Target, the Arabidopsis thaliana peptidyl-prolyl cis-trans isomerase CYP21-1: LFNTGKDEEKQVIEDHEITNRVFLDVDIDGQRLGRIVIGLYGTVVPKTVENFRALCTGEKGKTSSGKPLHYKGTPFHRIISGFVIQGGDIIHGDGKSSDSIYGGTFPDENFKIQHSHAGMVAMANTGPDSNGSQFFITTVKASWLEGEHVVLGKVIQGMDNVFAIEGGAGTYSGKPRKKVVIADSGEIPKDKWDEER

Starting nanobody (VHH): EVQLVESGGGLVQPGGSLTLSCAASGFTFSRAFMAWYRQAPGKKRELVAGINFMGYTDYADSVKGRFTISRDNAKNSVYLQMNSLRAEDTAVYYCAARVNLLEVNSNEFEYWGQGTLVTVSS

Here is the predicted structure of the unmutated complex.
């Protein structure tokens, strides 16, 4: 029934320019798991990418209330087996708070990038136009999220570490069974990109 | 309107079996987390078993190996197969649904059925 000529349509692959690379070094129960490297789509969602990038580096300092604008030291507070790992509550670390480098929340920039594969990185929110610091990484294709969460990048190295977090700490409902912490984060300078082969 | 309607409760002897059913409507069942909770007289309501939309499950320690949760997305239904029943399983059993999976402030089940009584008595 299927022929290669008519059905050669390749799987839609997010083929957007990666303008920045950031890393998250993750501990599970105080033990170093490893590194997750995320490529950011800065030409498609520049404002969203700049927020995420700067929260990885910590370069913007602190919120007006004195909390670091930095993912370092924050947990993956919700880990849903078969779906996502979610983190980035830089205020309280319990999933109830968010802030951004712009102060408070910021609008949905666009929905041009889809949750097309495991390893897509997207912003968590409380409804339309409520992006802050919380984010999630998919562990499946999650096409039902289109139009609801802004995708900003993809895991380019360390997807095995994402699955290890999911498998080791995930639950059916998302309450982690182990403490999962971003022990360090930062940006990989472009002159170092070739050393990650 | 969201509705969760439990059925299948009743009186059973120790060692017996029951299957509880929960028919759901008013939300997208295939993307919801579903659970069974129970409440015995004088006790807090407790999770018995949960199942997410990808089929991952969790069970209270007291029921592992005896109870099995399952779902049928075509019928918008969740089930609890209860085997090797004990007197301490006597409780009102509630079906619960969670539909707001990624909202920043919500890990709670939003919708609850009226419950079905299971009595295990010799």
């Amino acid at each position: 029934l299927f022929n290669t000529g008519k059905d050669e349509e390749k799987q839609v692959i997010e083929d957007h320019e990666i303008t920045n690379r950031v890393f998250l070094d993750v501990d599970i129960d105080g033990q170093r798991l490893g590194r997750i490297v995320i490529g950011l789509y800065g030409t498609v969602v520049p404002k969203t990418v700049e927020n995420f990038r700067a929260l990885c580096t910590g370069e913007k300092g602190k919120t007006s209330s004195g909390k670091p604008l930095h993912y370092k030291g924050t947990p993956f507070h919700r880990i849903i087996s078969g779906f996502v790992i979610q983190g980035g509550d830089i205020i309280h670390g319990d999933g109830k708070s968010s802030d951004s480098i712009y102060g408070g929340t910021f609008p949905d920039e666009n929905f041009k990038i889809q949750h097309s594969h495991a390893g897509m990185v997207a912003m968590a929110n409380t409804g339309p136009d409520s992006n802050g610091s919380q984010f999630f990484i998919t562990t499946v294709k999650a096409s039902w999220l289109e139009g609801e969460h802004v995708v900003l990048g993809k895991v380019i190295q360390g997807m095995d570490n994402v699955f290890a977090i999911e498998g080791g700490a995930g639950t059916y409902s998302g309450k982690p069974r182990k403490k999962v912490v971003i022990a360090d984060s930062g940006e990989i300078p472009k002159d170092k990109w070739d050393e990650e082969r | 309107e969201v509705q969760l309607v439990e059925s299948g409760g009743g009186l059973v002897q120790p060692g017996g079996s029951l299957t509880l059913s929960c028919a759901a409507s008013g939300f997208t069942f295939s993307r919801a987390f579903m659970a069974w909770y129970r409440q015995a007289p004088g006790k807090k309501r407790e999770l018995v078993a949960g199942i997410n939309f990808m089929g991952y499950t969790d069970y209270a320690d007291s029921v592992k190996g005896r109870f099995t949760i399952s779902r049928d997305n075509a019928k918008n239904s969740v089930y609890l197969q209860m085997n090797s029943l004990r007197a301490e399983d006597t409780a009102v059993y509630y079906c619960a649904a969670r539909v707001n999976l990624l909202e920043v402030n919500s890990n709670e089940f939003e919708y609850w059925g009226q419950g079905t009584l299971v009595t295990v008595s010799s």

The modelled site had two main parts. The nanobody's CDR3 lay across the target's Arg78, offering it several hydrogen bonds, and set its own Leu102 among target residues Phe83, Phe136, Leu145 and His149. CDR1 and CDR2 covered the target's helical Trp144 and its loops at Ser81–Gly82 and Tyr172–Ser173. Numbering here is sequential along each chain, with no antibody scheme. All structures and effects on binding were computed, not measured, and may be mistaken.

Serine in place of Met54, in CDR2, gave a better predicted binder than the start. Methionine had only rested against the target's Gly82, whereas serine kept that contact and added a hydrogen bond to its backbone. Glycine offers little but backbone, so a small polar partner probably suited it. This mutant became the baseline.

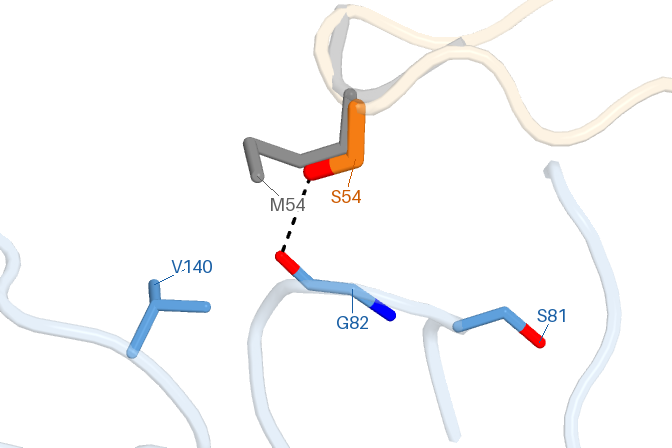
Serine in place of Met54 near target Ser81 and Gly82, with the old side chain gray, the new one orange and target residues blue. Dashes in these pictures mark polar contacts in a single prediction; some don't hold up in repeat predictions, and the text doesn't count them.

Tryptophan in place of Arg31 (CDR1) with asparagine in place of Val104 (CDR3) left the nanobody about as likely to bind, by the model. Tryptophan leaned on the target's Trp144, as arginine had. Asparagine gave up valine's packing against target Ala124, Asn125, Thr126 and Gln134, but its backbone bonded to target Arg78, and neighbouring hydrogen bonds were reshuffled. Gains and losses may have cancelled, and the baseline stayed.

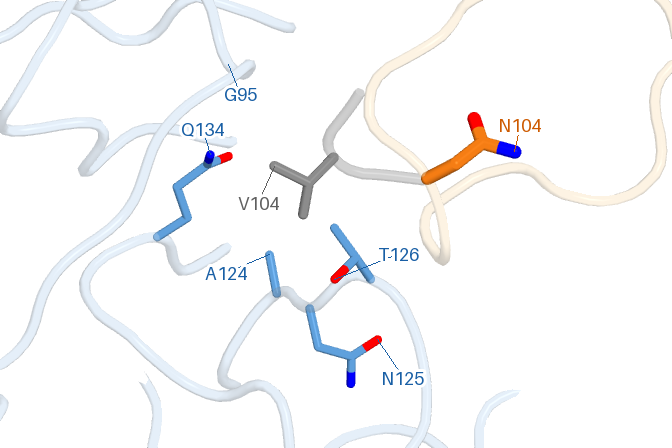
Asparagine in place of Val104, with target Ala124, Asn125, Thr126 and Gln134.

A mutant with asparagine in place of Phe53 (CDR2) and tyrosine in place of Ser106 (CDR3) was expected to be a weaker binder and was dropped. Phe53 had sat against the target's Phe83 and Trp144, two rings that the smaller, polar asparagine hardly reached. Position 106 kept its backbone bond to target Arg78. Lost aromatic packing seemed the likelier cause, though neither mutation was tried alone.

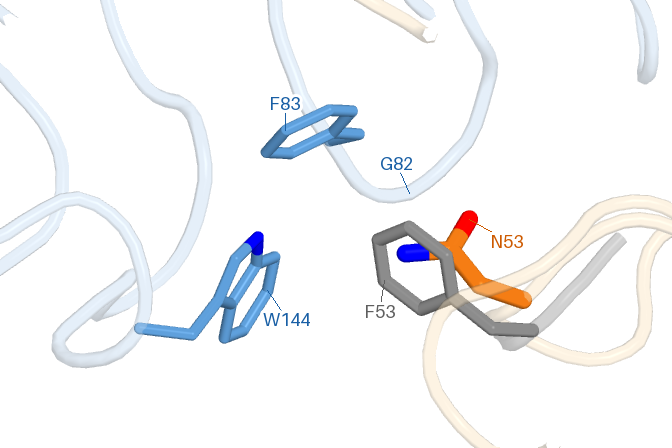
Asparagine in place of Phe53, beside target Phe83 and Trp144.

Phenylalanine in place of Asp58 (CDR2) plus histidine in place of Glu103 (CDR3) made a far poorer predicted binder. In the baseline, Asp58 touched the target's Tyr172 and the Glu103 backbone bonded to target Arg78. The mutant could not be placed reliably on the target, leaving no new contacts to show which mutation did the damage. Neither was kept.

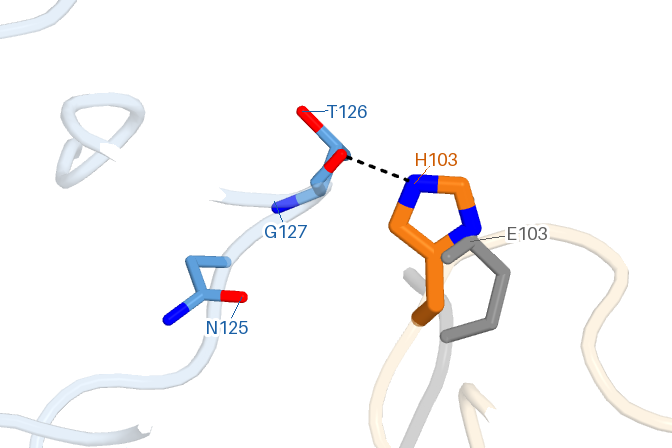
Histidine in place of Glu103, near target Asn125, Thr126 and Gly127.

With valine in place of Asn52, in CDR2, the nanobody was far less likely to bind, by the model. Asparagine had bridged two target loops, hydrogen bonding to the backbones of Ser81 and Tyr172 while also packing against that tyrosine. The mutant had no dependable binding arrangement. Valine's side chain cannot form hydrogen bonds, so losing the bridge was a plausible explanation, and Asn52 stayed.

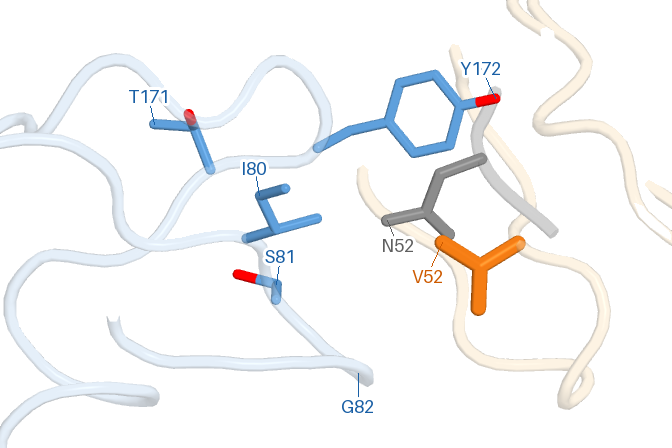
Valine in place of Asn52, among target Ser81, Gly82 and Tyr172.

Phenylalanine in place of Tyr56 (CDR2), together with serine in place of Glu103 and glycine in place of Asn105 (both CDR3), was expected to give a stronger binder. Without its hydroxyl, the ring at 56 still covered target Ser81, Gly82 and Tyr172, and position 103 still bonded through its backbone to target Arg78. Asn105 had only grazed the target, whereas glycine formed a backbone-to-backbone hydrogen bond with target Gly95. Nearby, the binder's Leu101 gained a backbone bond to target Arg78, and its Leu102 reached target Val84. Glycine's flexibility may have let the loop settle, but the credit could not be divided. All three mutations entered the baseline.

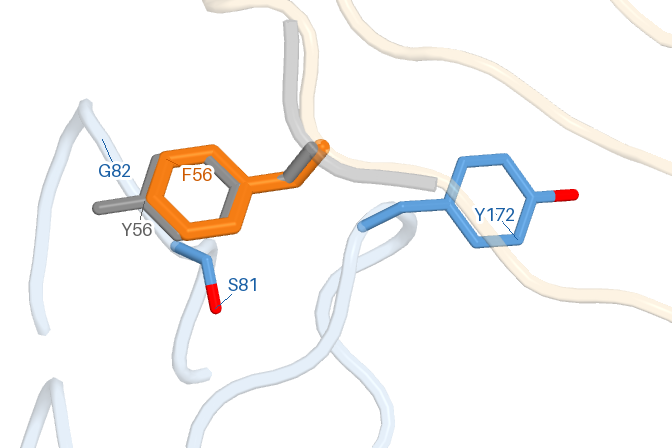
Phenylalanine in place of Tyr56, with target Ser81, Gly82 and Tyr172.

The next mutant carried isoleucine in place of Arg31, leucine in place of Phe56 and methionine in place of Phe109 (CDR3), and was a much poorer predicted binder. Isoleucine still met the target's Trp144. Leucine held on to target Ser81 but lost Gly82 and Tyr172, and methionine lost the faint contact Phe109 had with that tyrosine. The binder's Asn52 and Ser54 also lost their bonds to target Tyr172 and Gly82, respectively. Perhaps the flat ring at 56 had supported this CDR2 network, although the other mutations could have contributed. The baseline was retained.

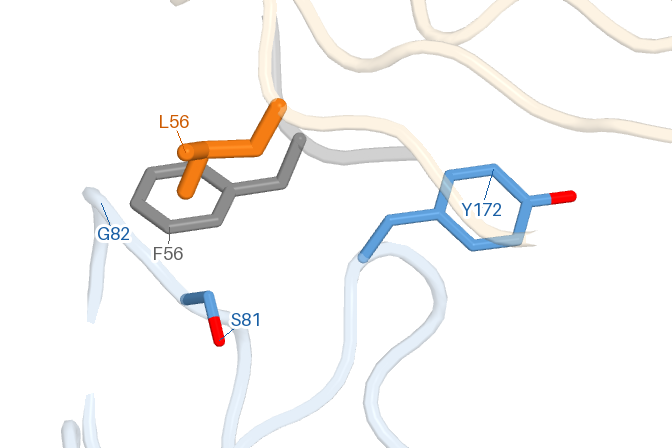
Leucine in place of Phe56, with target Ser81, Gly82 and Tyr172.

Leucine in place of Phe33 (CDR1) and aspartate in place of Gly105 produced a comparable predicted binder, which was not carried forward. Position 33 traded the target's Ile80 for Tyr172 while keeping Ser173. Aspartate lost the bond to target Gly95 and rested on Thr126 instead, and the binder's Val104 gained a backbone bond with target Lys96. These looked like roughly even exchanges.

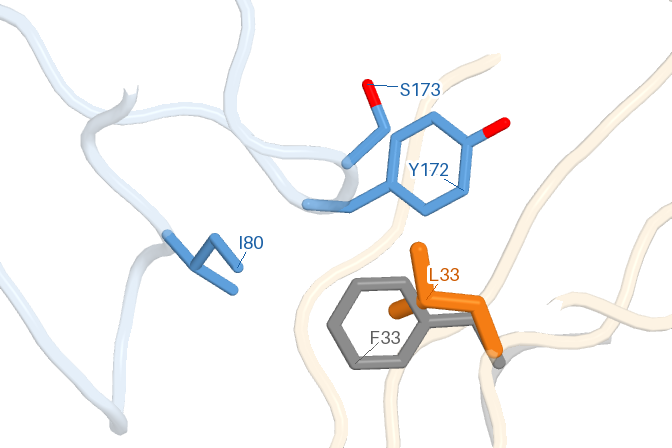
Leucine in place of Phe33, near target Ile80, Tyr172 and Ser173.

Combining tyrosine in place of Arg31, glutamine in place of Asn52 and tyrosine in place of Asn107 (CDR3) made binding much less likely, by the model. Tyr31 stayed on the target's Trp144. Glutamine kept the bond to target Ser81 but not the one to Tyr172, and the binder's Ser54 came away from target Gly82. Tyr107 packed against target Arg78 instead of hydrogen bonding to it, and bonded to the backbone of target His77. New backbone bonds from binder Met34 and Ile51 to target Tyr172 did not make up the difference. Glutamine may have been too long for the bridge, but its effect was not isolated. The mutant was set aside.

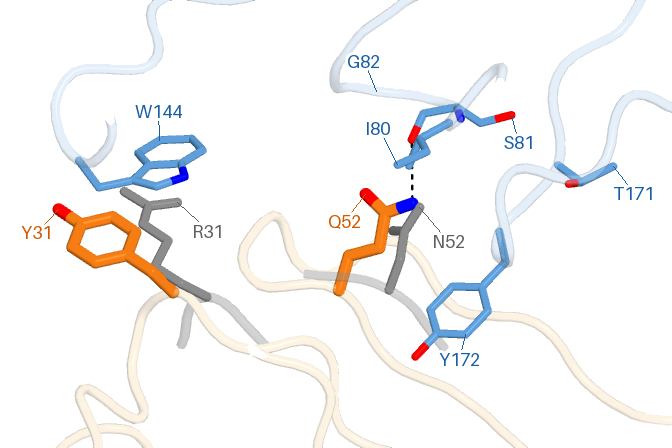
Glutamine in place of Asn52 and tyrosine in place of Arg31, with target Ser81, Gly82, Trp144 and Tyr172.

Histidine in place of Arg31, on its own, was expected to make a weaker binder and was not adopted. Both side chains lay against the target's Trp144, so the local contact did not explain the drop. Elsewhere, the binder's Ser54 and Phe56 stopped packing against target Gly82, suggesting a small shift in how CDR2 sat.

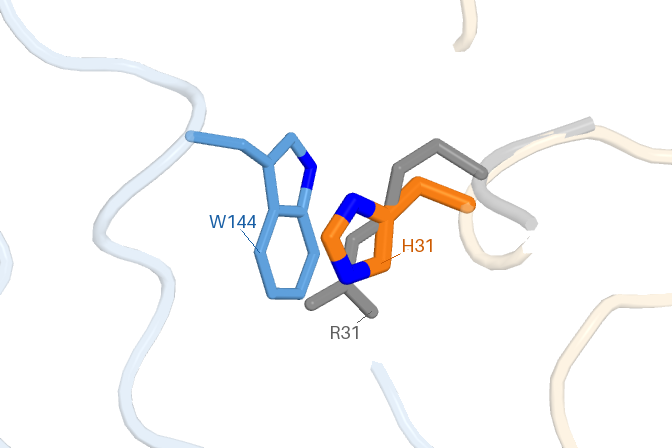
Histidine in place of Arg31, beside target Trp144.

Isoleucine in place of Thr57 (CDR2), with aspartate in place of Leu101 and glutamine in place of Ser106 (both CDR3), yielded a far poorer predicted binder. Position 57 remained at the fringe of target Tyr172, and Gln106 made a backbone bond to target Arg78. Aspartate kept leucine's backbone bond but left the target's Phe83 for Arg78 and Ile80. An acid beside an arginine can look attractive, yet here it may have cost more in hydrophobic packing than it returned. None of the three was kept.

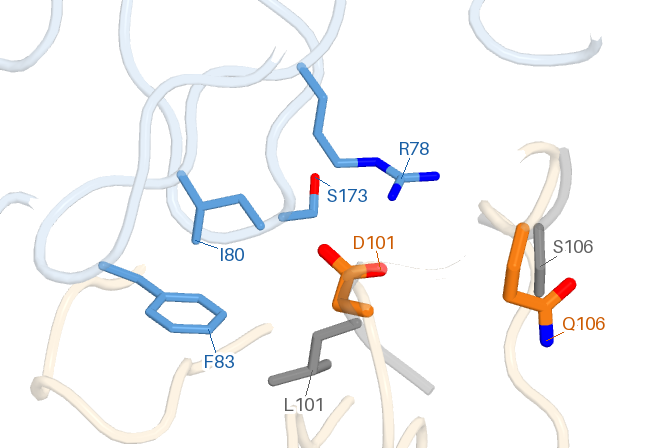
Aspartate in place of Leu101 and glutamine in place of Ser106, with target Arg78, Ile80 and Phe83.

Tried alone, isoleucine in place of Thr57 left the nanobody less likely to bind than the baseline, by the model. Either residue only brushed the target's Tyr172. The binder's framework Leu47 gained contact with that tyrosine while its Phe56 lost target Gly82, so the harm was probably indirect. The drop was smaller than in the preceding triple mutant, implying that its CDR3 pair had added a cost. Thr57 stayed.

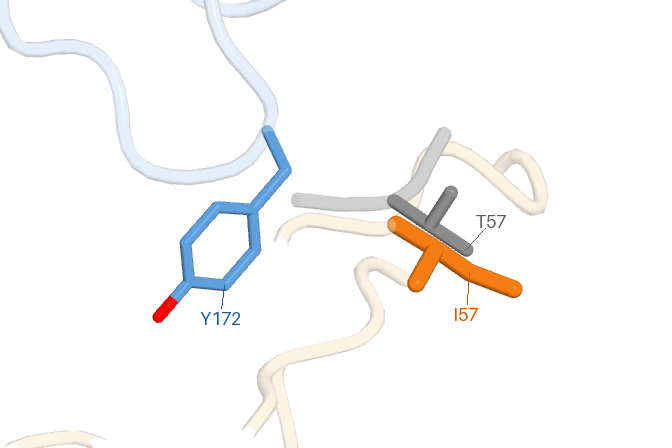
Isoleucine in place of Thr57, beside target Tyr172.

A mutant with methionine in place of Ile51 (CDR2), glutamine in place of Ser54 and threonine in place of Val104 was expected to bind about as strongly as the baseline, and did not replace it. Position 51 still scarcely met the target's Tyr172. Glutamine reproduced serine's hydrogen bond to target Gly82, suggesting that a longer polar residue also fitted. Threonine, shaped much like valine, kept the backbone bond to target Asn125 and the packing there and at Thr126 and Gln134, though not at Lys96 or Ala124.

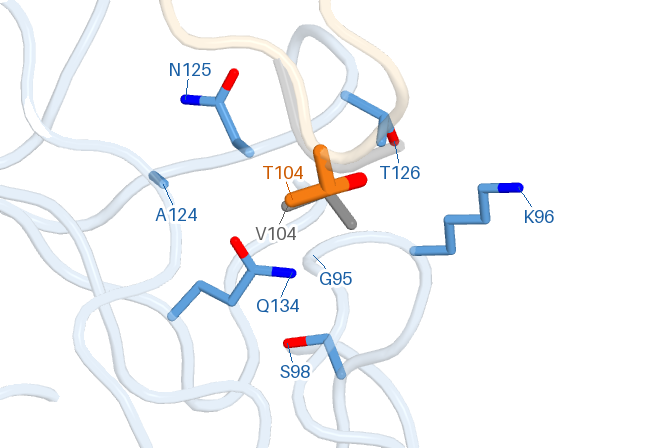
Threonine in place of Val104, among target Lys96, Ala124, Asn125, Thr126 and Gln134.

Histidine in place of Arg31, now paired with isoleucine in place of Phe33, gave a better predicted binder and became the baseline. Histidine again lay on the target's Trp144, while isoleucine exchanged target Ile80 for Tyr172 and kept Ser173. The binder's Leu47 also reached target Tyr172, and its Val104 added target Ser97. Since histidine alone had hurt, the gain pointed to isoleucine, at least in this pairing. Leucine at 33 had touched the same residues in a mutant that gained nothing, so contacts alone did not explain the result.

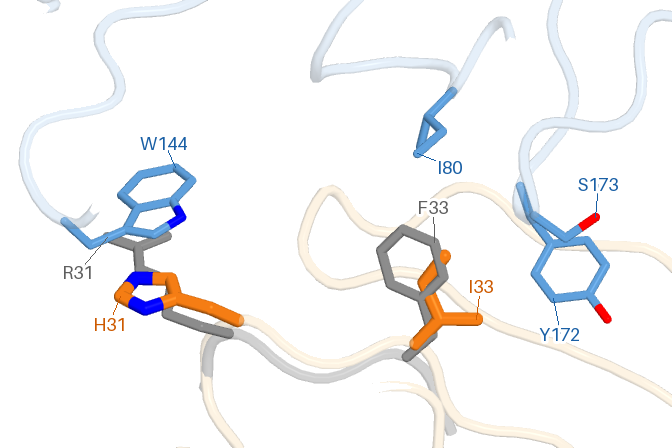
Isoleucine in place of Phe33 and histidine in place of Arg31, with target Ile80, Trp144, Tyr172 and Ser173.

That mutant, carrying His31, Ile33, Ser54, Phe56, Ser103 and Gly105, was the best of the series and a far better predicted binder than the start: EVQLVESGGGLVQPGGSLTLSCAASGFTFSHAIMAWYRQAPGKKRELVAGINFSGFTDYADSVKGRFTISRDNAKNSVYLQMNSLRAEDTAVYYCAARVNLLSVGSNEFEYWGQGTLVTVSS

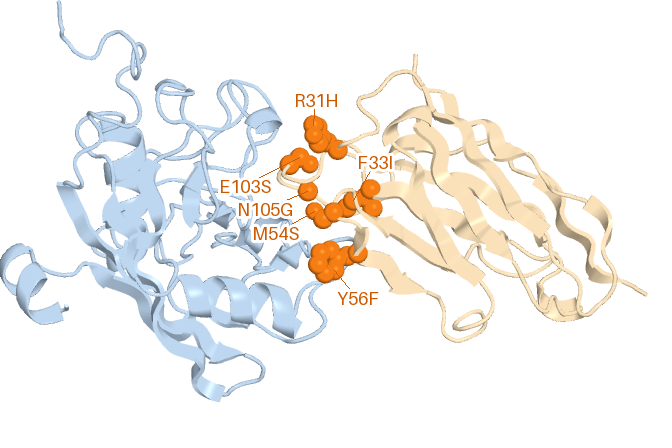
The whole final complex, with the target pale blue, the binder pale orange and side chains that differ from the start as orange spheres.

For this target, the predictions favored a CDR2 that paired polar side chains with the target's loop backbone: asparagine at 52 to bridge target Ser81 and Tyr172, and a hydrogen bond donor such as serine at 54 for target Gly82. Around these they favored aromatic rings at 53 and 56 and isoleucine at 33. Every residue tried at 31 touched target Trp144, so that contact alone was a poor guide.

In CDR3, the favored design presented backbone groups and Asn107 to the target's Arg78, set leucines at 101 and 102 against the hydrophobic patch around target Phe83, and stayed compact from 103 to 106. The clearest things to avoid were valine at 52 and isoleucine at 57. On the weaker evidence of combined mutations, the predictions also disfavored removing either CDR2 ring, lengthening Asn52, putting an acid at 101 or a bulky ring at 107, and pairing phenylalanine at 58 with histidine at 103.